The target is the bacterial large ribosomal subunit protein bL9.

Target sequence: MKIILLQSVRGLGDPGQLVNVKSGYARNYLIPNDMAIYATKGNISQAEFQIAKTKELEEKRIAELQEVCNKLNKVTLKYELQASEEDKLFGSVTPQMVSEQLLENGFNVEKKDIAIPDPIKSIGSHYVDIFLHKDVVAKVKVKVKALSV

Starting binder sequence: GPEDFAGVEFKDFDEYFDFFKEHASEVYEDPEHAKKMAEEIEKNPGDPAFAYEMYQILRAVGFSESLAENFKEILLRRNQ

In silico complex, binder last:
């Protein structure tokens, strides 16, 4: 399938380039995410306008998401969980738990958009990554305390 | 197709990288694009944004949730 890139795409190229990809990649990822359009004659003749429009809309969306990111960066999620005498949790803080507590704090973030690069298996301070956009990533502090009897 | 690999799980980066190279034709028509993505995979150890992007691409082309999640986990750990 021939497509025109509207944005820079890792492994493919830059805005305005014509590329061939498998139809599943184009139809289910690139086109729905406004990263490309079908390479029809009409679209080729309008590519510069579509690229400029996409850039303007993405800059506005990134600016709006940056405001959300700034708010998230100030959030601290607190958990009281059972731990061993060595301050190790019997389980871990999961993306689902983080998603649920973020919702209680007024942030609707799905678990698939949460990354925990270093598993949270101990008492103390930790961080999780919240993906608002490929270019907008918030870091939320997570404090874990031992559950008091 | 991608669904033929349901239940496949990789233990380390070398296994998933070999799988990627063998099956990159499920995503790319042009071998140069597949080669560029292979280079990106080698260059971005432990990058959460890249791991998330790879998860989304694999799901979009029809690979299972478990395989895509396994890929993401391996990419997140790769800096070792």

All structures and outcomes here are computed predictions, and none comes from a measurement.

Q: What happens when the binder takes E to R at position 40, F to R at 50 and A to V at 60?

A: The variant is a far poorer predicted binder, with no reliable placement on the target. In the starting design, E40 in helix 2 forms a salt bridge with target R10, F50 in helix 3 lies against that same arginine, and A60 meets target N28 and Y29. Added positive charge plausibly repels R10, though no mutation is isolated. The start remains the working design.

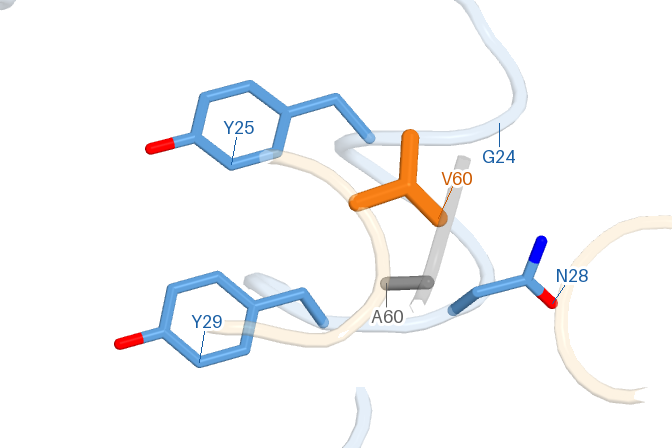
A to V at binder position 60 beside target G24, Y25, N28 and Y29, with the old side chain gray, the new one orange and target residues blue. Dashes in these pictures mark polar contacts in a single prediction; the description keeps to bonds found in a majority of the models.

Q: What about S to M at position 25?

A: Predicted binding is about the same, and serine stays. Either side chain at this helix 1 position only grazes target K22.

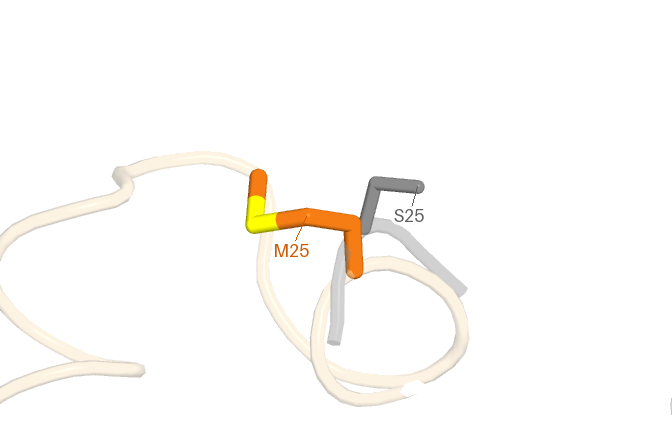
S to M at binder position 25, with no target residue close enough to draw.

Q: How does the binder fare with V to F at position 27, E to I at 29 and A to E at 60?

A: It becomes a much poorer predicted binder, its docking uncertain, and the mutations are dropped. Binder V27 had a backbone-to-backbone hydrogen bond with target K22 and leaned on target Y25, while the loop residue E29 formed a salt bridge with K22. Isoleucine cannot pair with that charge, which may be part of the cause.

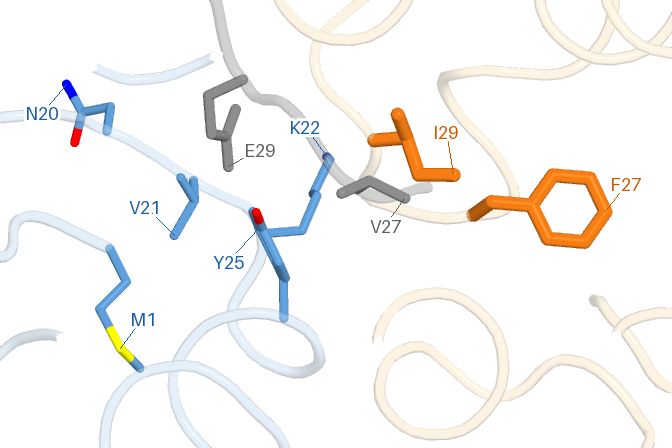
V to F at 27 and E to I at 29, laid onto the earlier pose near target M1, N20, V21, K22 and Y25.

Q: What does Y to I at position 16 do?

A: It gives a better predicted binder, which becomes the working design. Neither residue at this helix 1 position keeps steady contact with the target, so the contacts do not explain the gain.

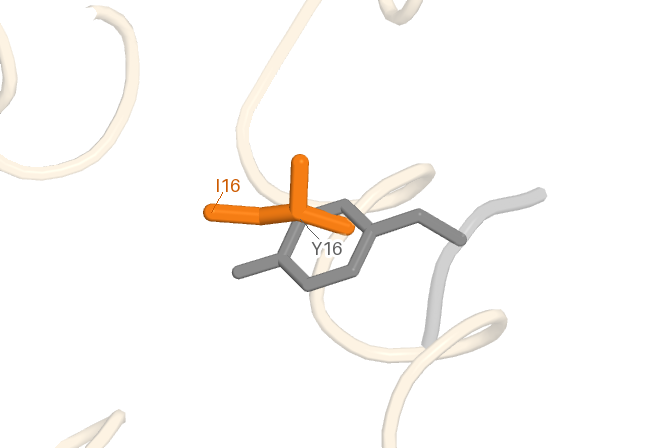
Y to I at binder position 16, with no target residue near enough to show.

Q: And I to W at position 57?

A: This is a far poorer predicted binder, so isoleucine stays. In helix 3, I57 rests against target Y25 and Y29, whereas tryptophan keeps only Y25. Binder Y28 and V61 also lose hold of Y25, and new contacts from binder Y55 to target K112 and from K72 to the target I114 backbone do not compensate. The bulky ring probably disturbs a close fit around the tyrosines.

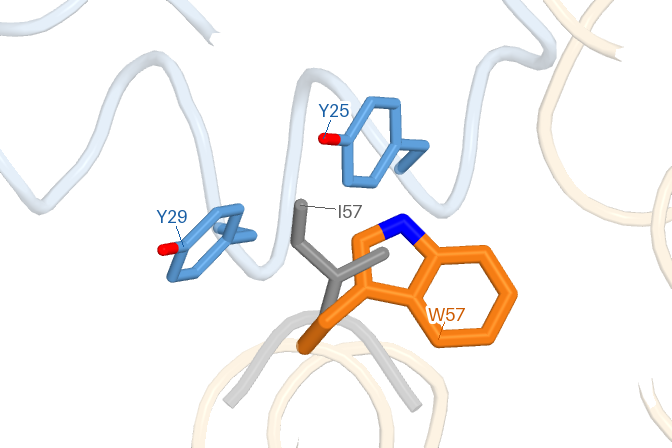
I to W at binder position 57, with target Y25 and Y29.

Q: What follows from Y to H at position 28, E to S at 53 and E to P at 69?

A: A much poorer predicted binder results, with no dependable pose, and it is set aside. Binder Y28 lay against target L12 and Y25, and E53 formed a salt bridge with target R10. Histidine offers less hydrophobic surface and serine has no charge. Position 69 had no steady target contact, but proline could disrupt helix 4. Any of these may contribute.

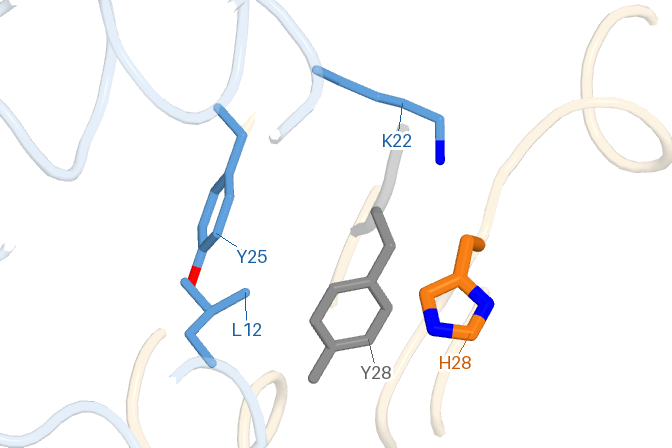
Y to H at binder position 28, with target L12, K22 and Y25.

Q: How about H to E at position 33, A to Q at 60 and V to M at 61?

A: This makes a far poorer predicted binder that cannot be placed with confidence, so the working design stands. Binder H33 covered target L12 and V19, a nonpolar patch likely to suit glutamate badly. Longer side chains at 60 and 61 might also crowd target N28, Y29 and Y25.

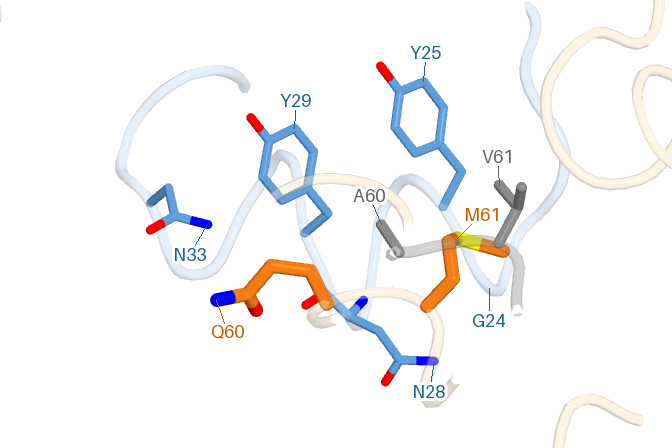
A to Q at 60 and V to M at 61, with target G24, Y25, N28, Y29 and N33.

Q: What comes of E to D at position 29, Y to T at 52 and A to K at 60?

A: The variant is a much poorer predicted binder and is discarded. Binder D29 keeps the salt bridge to target K22 and adds a hydrogen bond to the target M1 backbone. K60 retains alanine's contacts, including the backbone hydrogen bond to target N28. However, T52 loses tyrosine's hydrogen bond to target D113 and its contact with F131, and binder P48 leaves F131 too. That makes position 52 a suspect, though it is not tested alone.

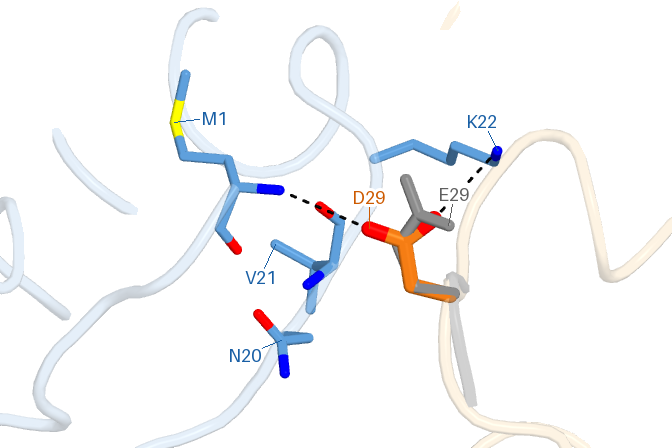
E to D at binder position 29, with target M1, N20, V21 and K22.

Q: What is the effect of D to E at position 30?

A: The variant is a comparable predicted binder and is not adopted. The longer loop side chain settles against target N20, which aspartate only brushed, without an evident benefit.

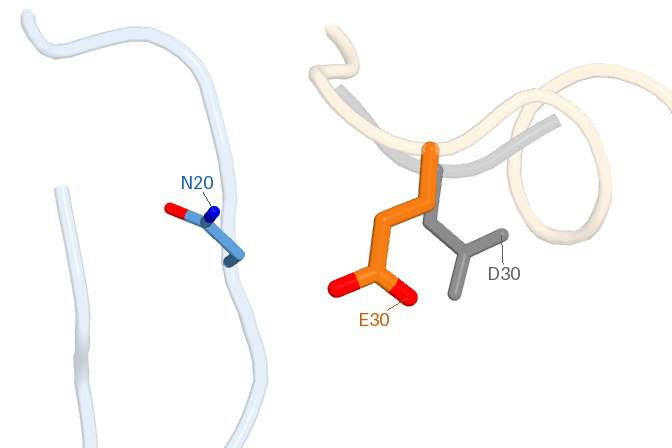
D to E at binder position 30, with target N20.

Q: What if the binder takes Y to F at position 28, Q to R at 56 and A to Q at 60?

A: It is a far poorer predicted binder, without a trustworthy pose, and none of these mutations is kept. Binder Y28, next to target L12 and Y25, loses just its hydroxyl. Q56 and A60 both lay against target Y29, and larger replacements may fit badly there, but the effects cannot be separated.

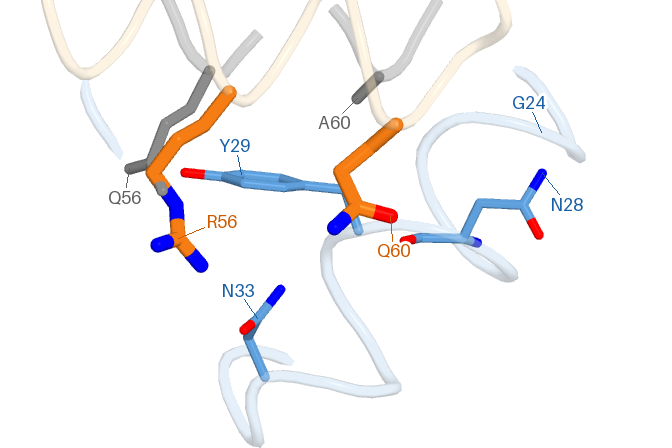
Q to R at 56 and A to Q at 60, with target G24, N28, Y29 and N33.

Q: How does L to V at position 67 turn out?

A: The prediction hardly moves, and leucine stays. Neither side chain at this helix 4 site engages the target steadily.

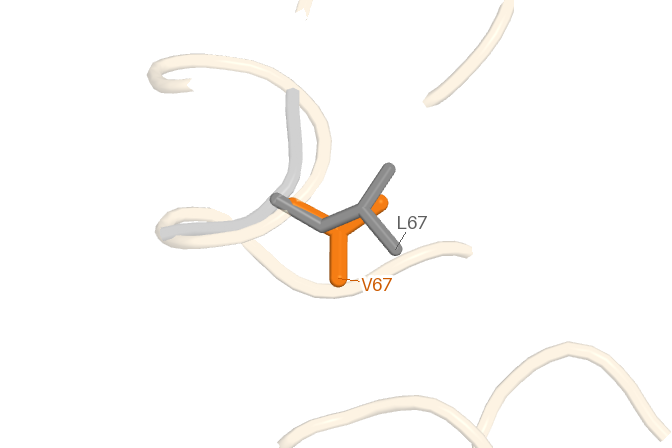
L to V at binder position 67, with no target residue within drawing range.

Q: And A to G at position 49?

A: The result is an equivalent predicted binder, so alanine remains. Both residues in helix 3 skim target F131 and K134, and glycine also skims V137. Binder E53 loses its packing against target R10, at no apparent cost.

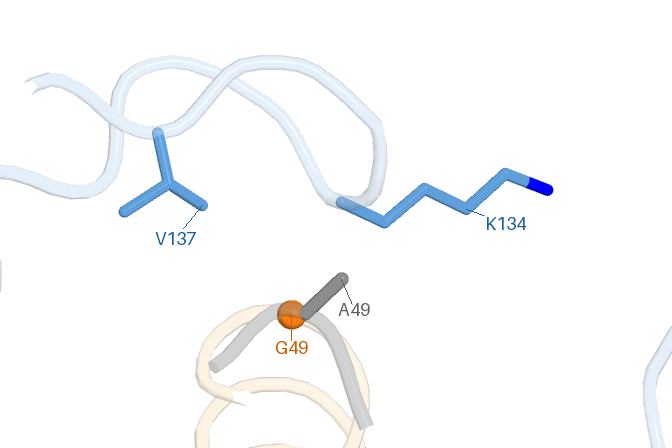
A to G at binder position 49, with target K134 and V137.

Q: What happens with V to A at position 27?

A: It is neither a better nor a poorer predicted binder, and valine is retained. Alanine preserves the contact with target Y25 and the hydrogen bond to target K22, which uses only backbone atoms. Binder A60 slips off target Y29 with little consequence.

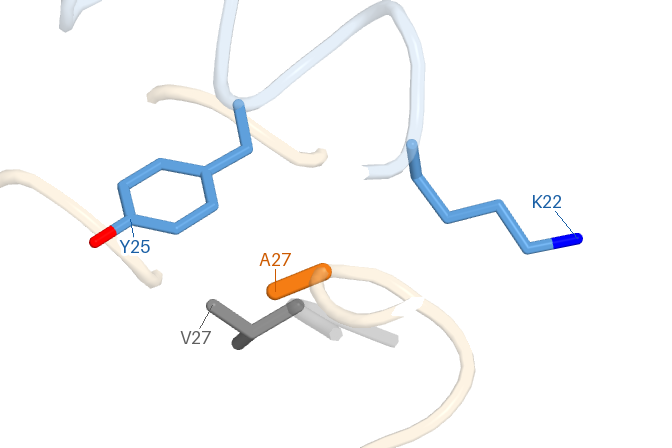
V to A at binder position 27, with target K22 and Y25.

Q: What about E to Q at position 69?

A: Predicted binding stays level, and the mutation is not kept. Glutamate has no steady target partner, and the uncharged glutamine makes only glancing contact with target K112.

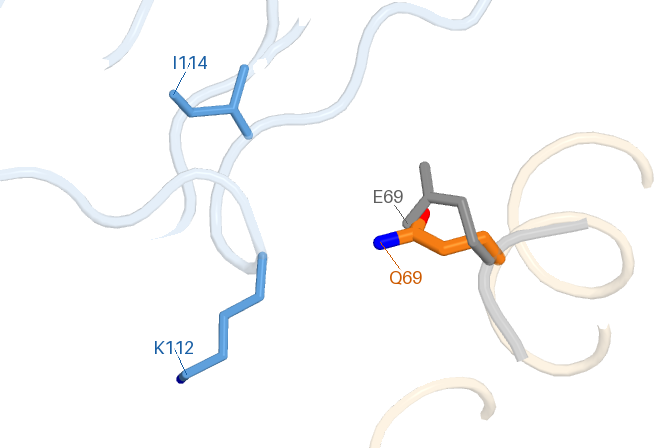
E to Q at binder position 69, with target K112 and I114.

Q: How does S to I at position 25 compare?

A: This is a similar predicted binder, so serine stays. Like serine and methionine, isoleucine scarcely reaches target K22, suggesting a tolerant position at the rim.

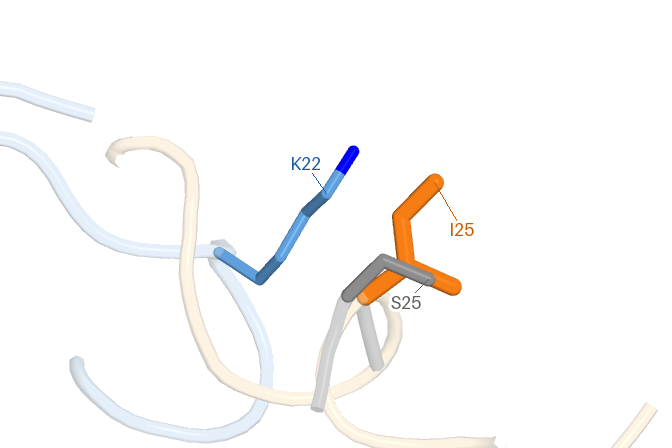
S to I at binder position 25, with target K22.

Q: What do D to E at position 30, P to A at 45 and K to R at 72 do together?

A: They yield a better predicted binder, the new working design. Binder E30 rests against target N20, although that mutation alone made no clear difference. Loop position 45 has no steady target contact before or after, and R72 in helix 4 gives up lysine's faint contacts with target K112, I114 and A115. The contacts leave the gain unexplained.

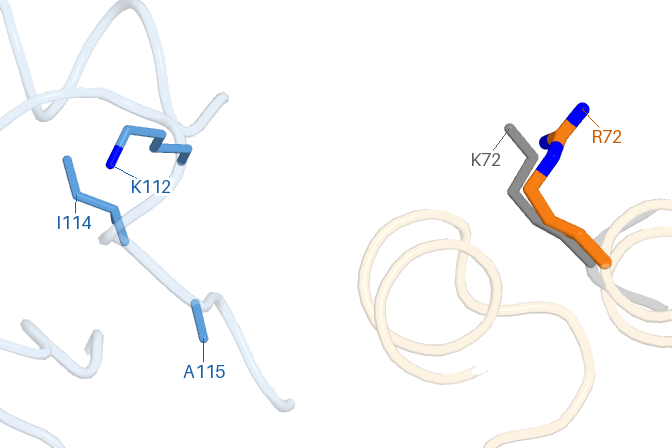
K to R at binder position 72, with target K112, I114 and A115.

Q: What does E to V at position 30 change?

A: The predicted binder is about as good, and glutamate stays. Valine only grazes target N20, while binder R72 comes to rest on target A115. Close contact with N20 from this position seems dispensable.

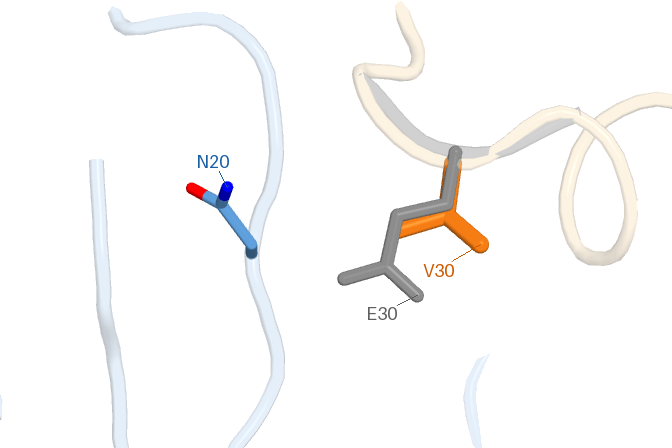
E to V at binder position 30 beside target N20, with the old binder laid onto the new pose.

Q: And Y to D at position 28, E to V at 29 and K to E at 36?

A: The variant is a far poorer predicted binder, with unresolved docking, and is dropped. Aspartate replaces the ring that met target L12 and Y25, valine removes the acid paired with target K22, and the charge reverses where binder K36 touched target G11. Each could plausibly play a part.

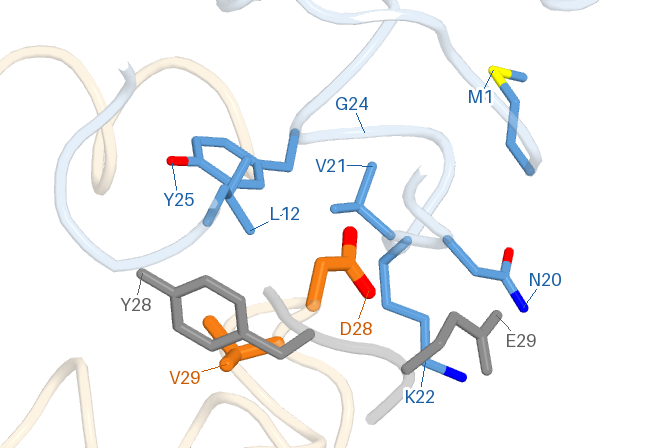
Y to D at 28 and E to V at 29, laid onto the earlier pose near target M1, L12, N20, V21, K22, G24 and Y25.

Q: Which design comes out best?

A: It carries Y to I at position 16, D to E at 30, P to A at 45 and K to R at 72. It is a far better predicted binder than the start, with a confidently modelled interface.

Final binder sequence: GPEDFAGVEFKDFDEIFDFFKEHASEVYEEPEHAKKMAEEIEKNAGDPAFAYEMYQILRAVGFSESLAENFREILLRRNQ

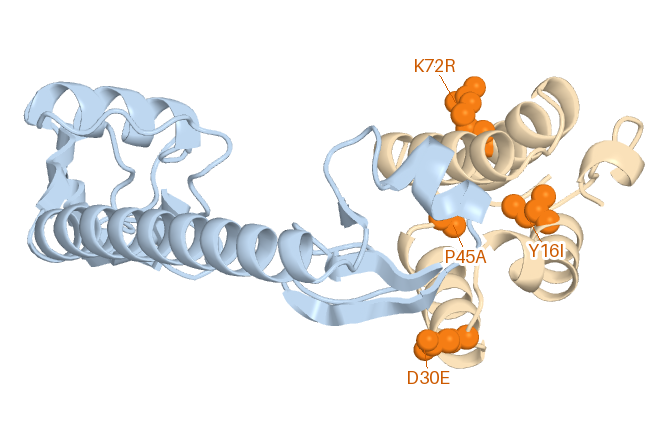
The final complex, with the target pale blue, the binder pale orange and side chains that differ from the start as orange spheres.

Q: What does this target want from a binder?

A: The predictions favor acids facing its basic residues, with binder E40 and E53 at target R10 and binder E29 at target K22. Binder M37 and F50 add nonpolar contact with R10. Target L12, V19, Y25 and Y29 suit aromatic or hydrophobic partners, supplied by binder Y28, H33, I57 and V61, with Q56 and A60 alongside. Backbone hydrogen bonds join binder 27 to target K22 and binder 60 to target N28.

The clearest thing to avoid is tryptophan's bulk at binder 57. Removing those acids, altering Y28 or enlarging A60 also looks risky, but only on evidence from combined mutations. Binder positions 25, 27, 30, 49, 67 and 69 tolerate the single mutations tried. The predicted gains leave the central contacts largely intact and involve peripheral positions, for reasons the contacts do not reveal.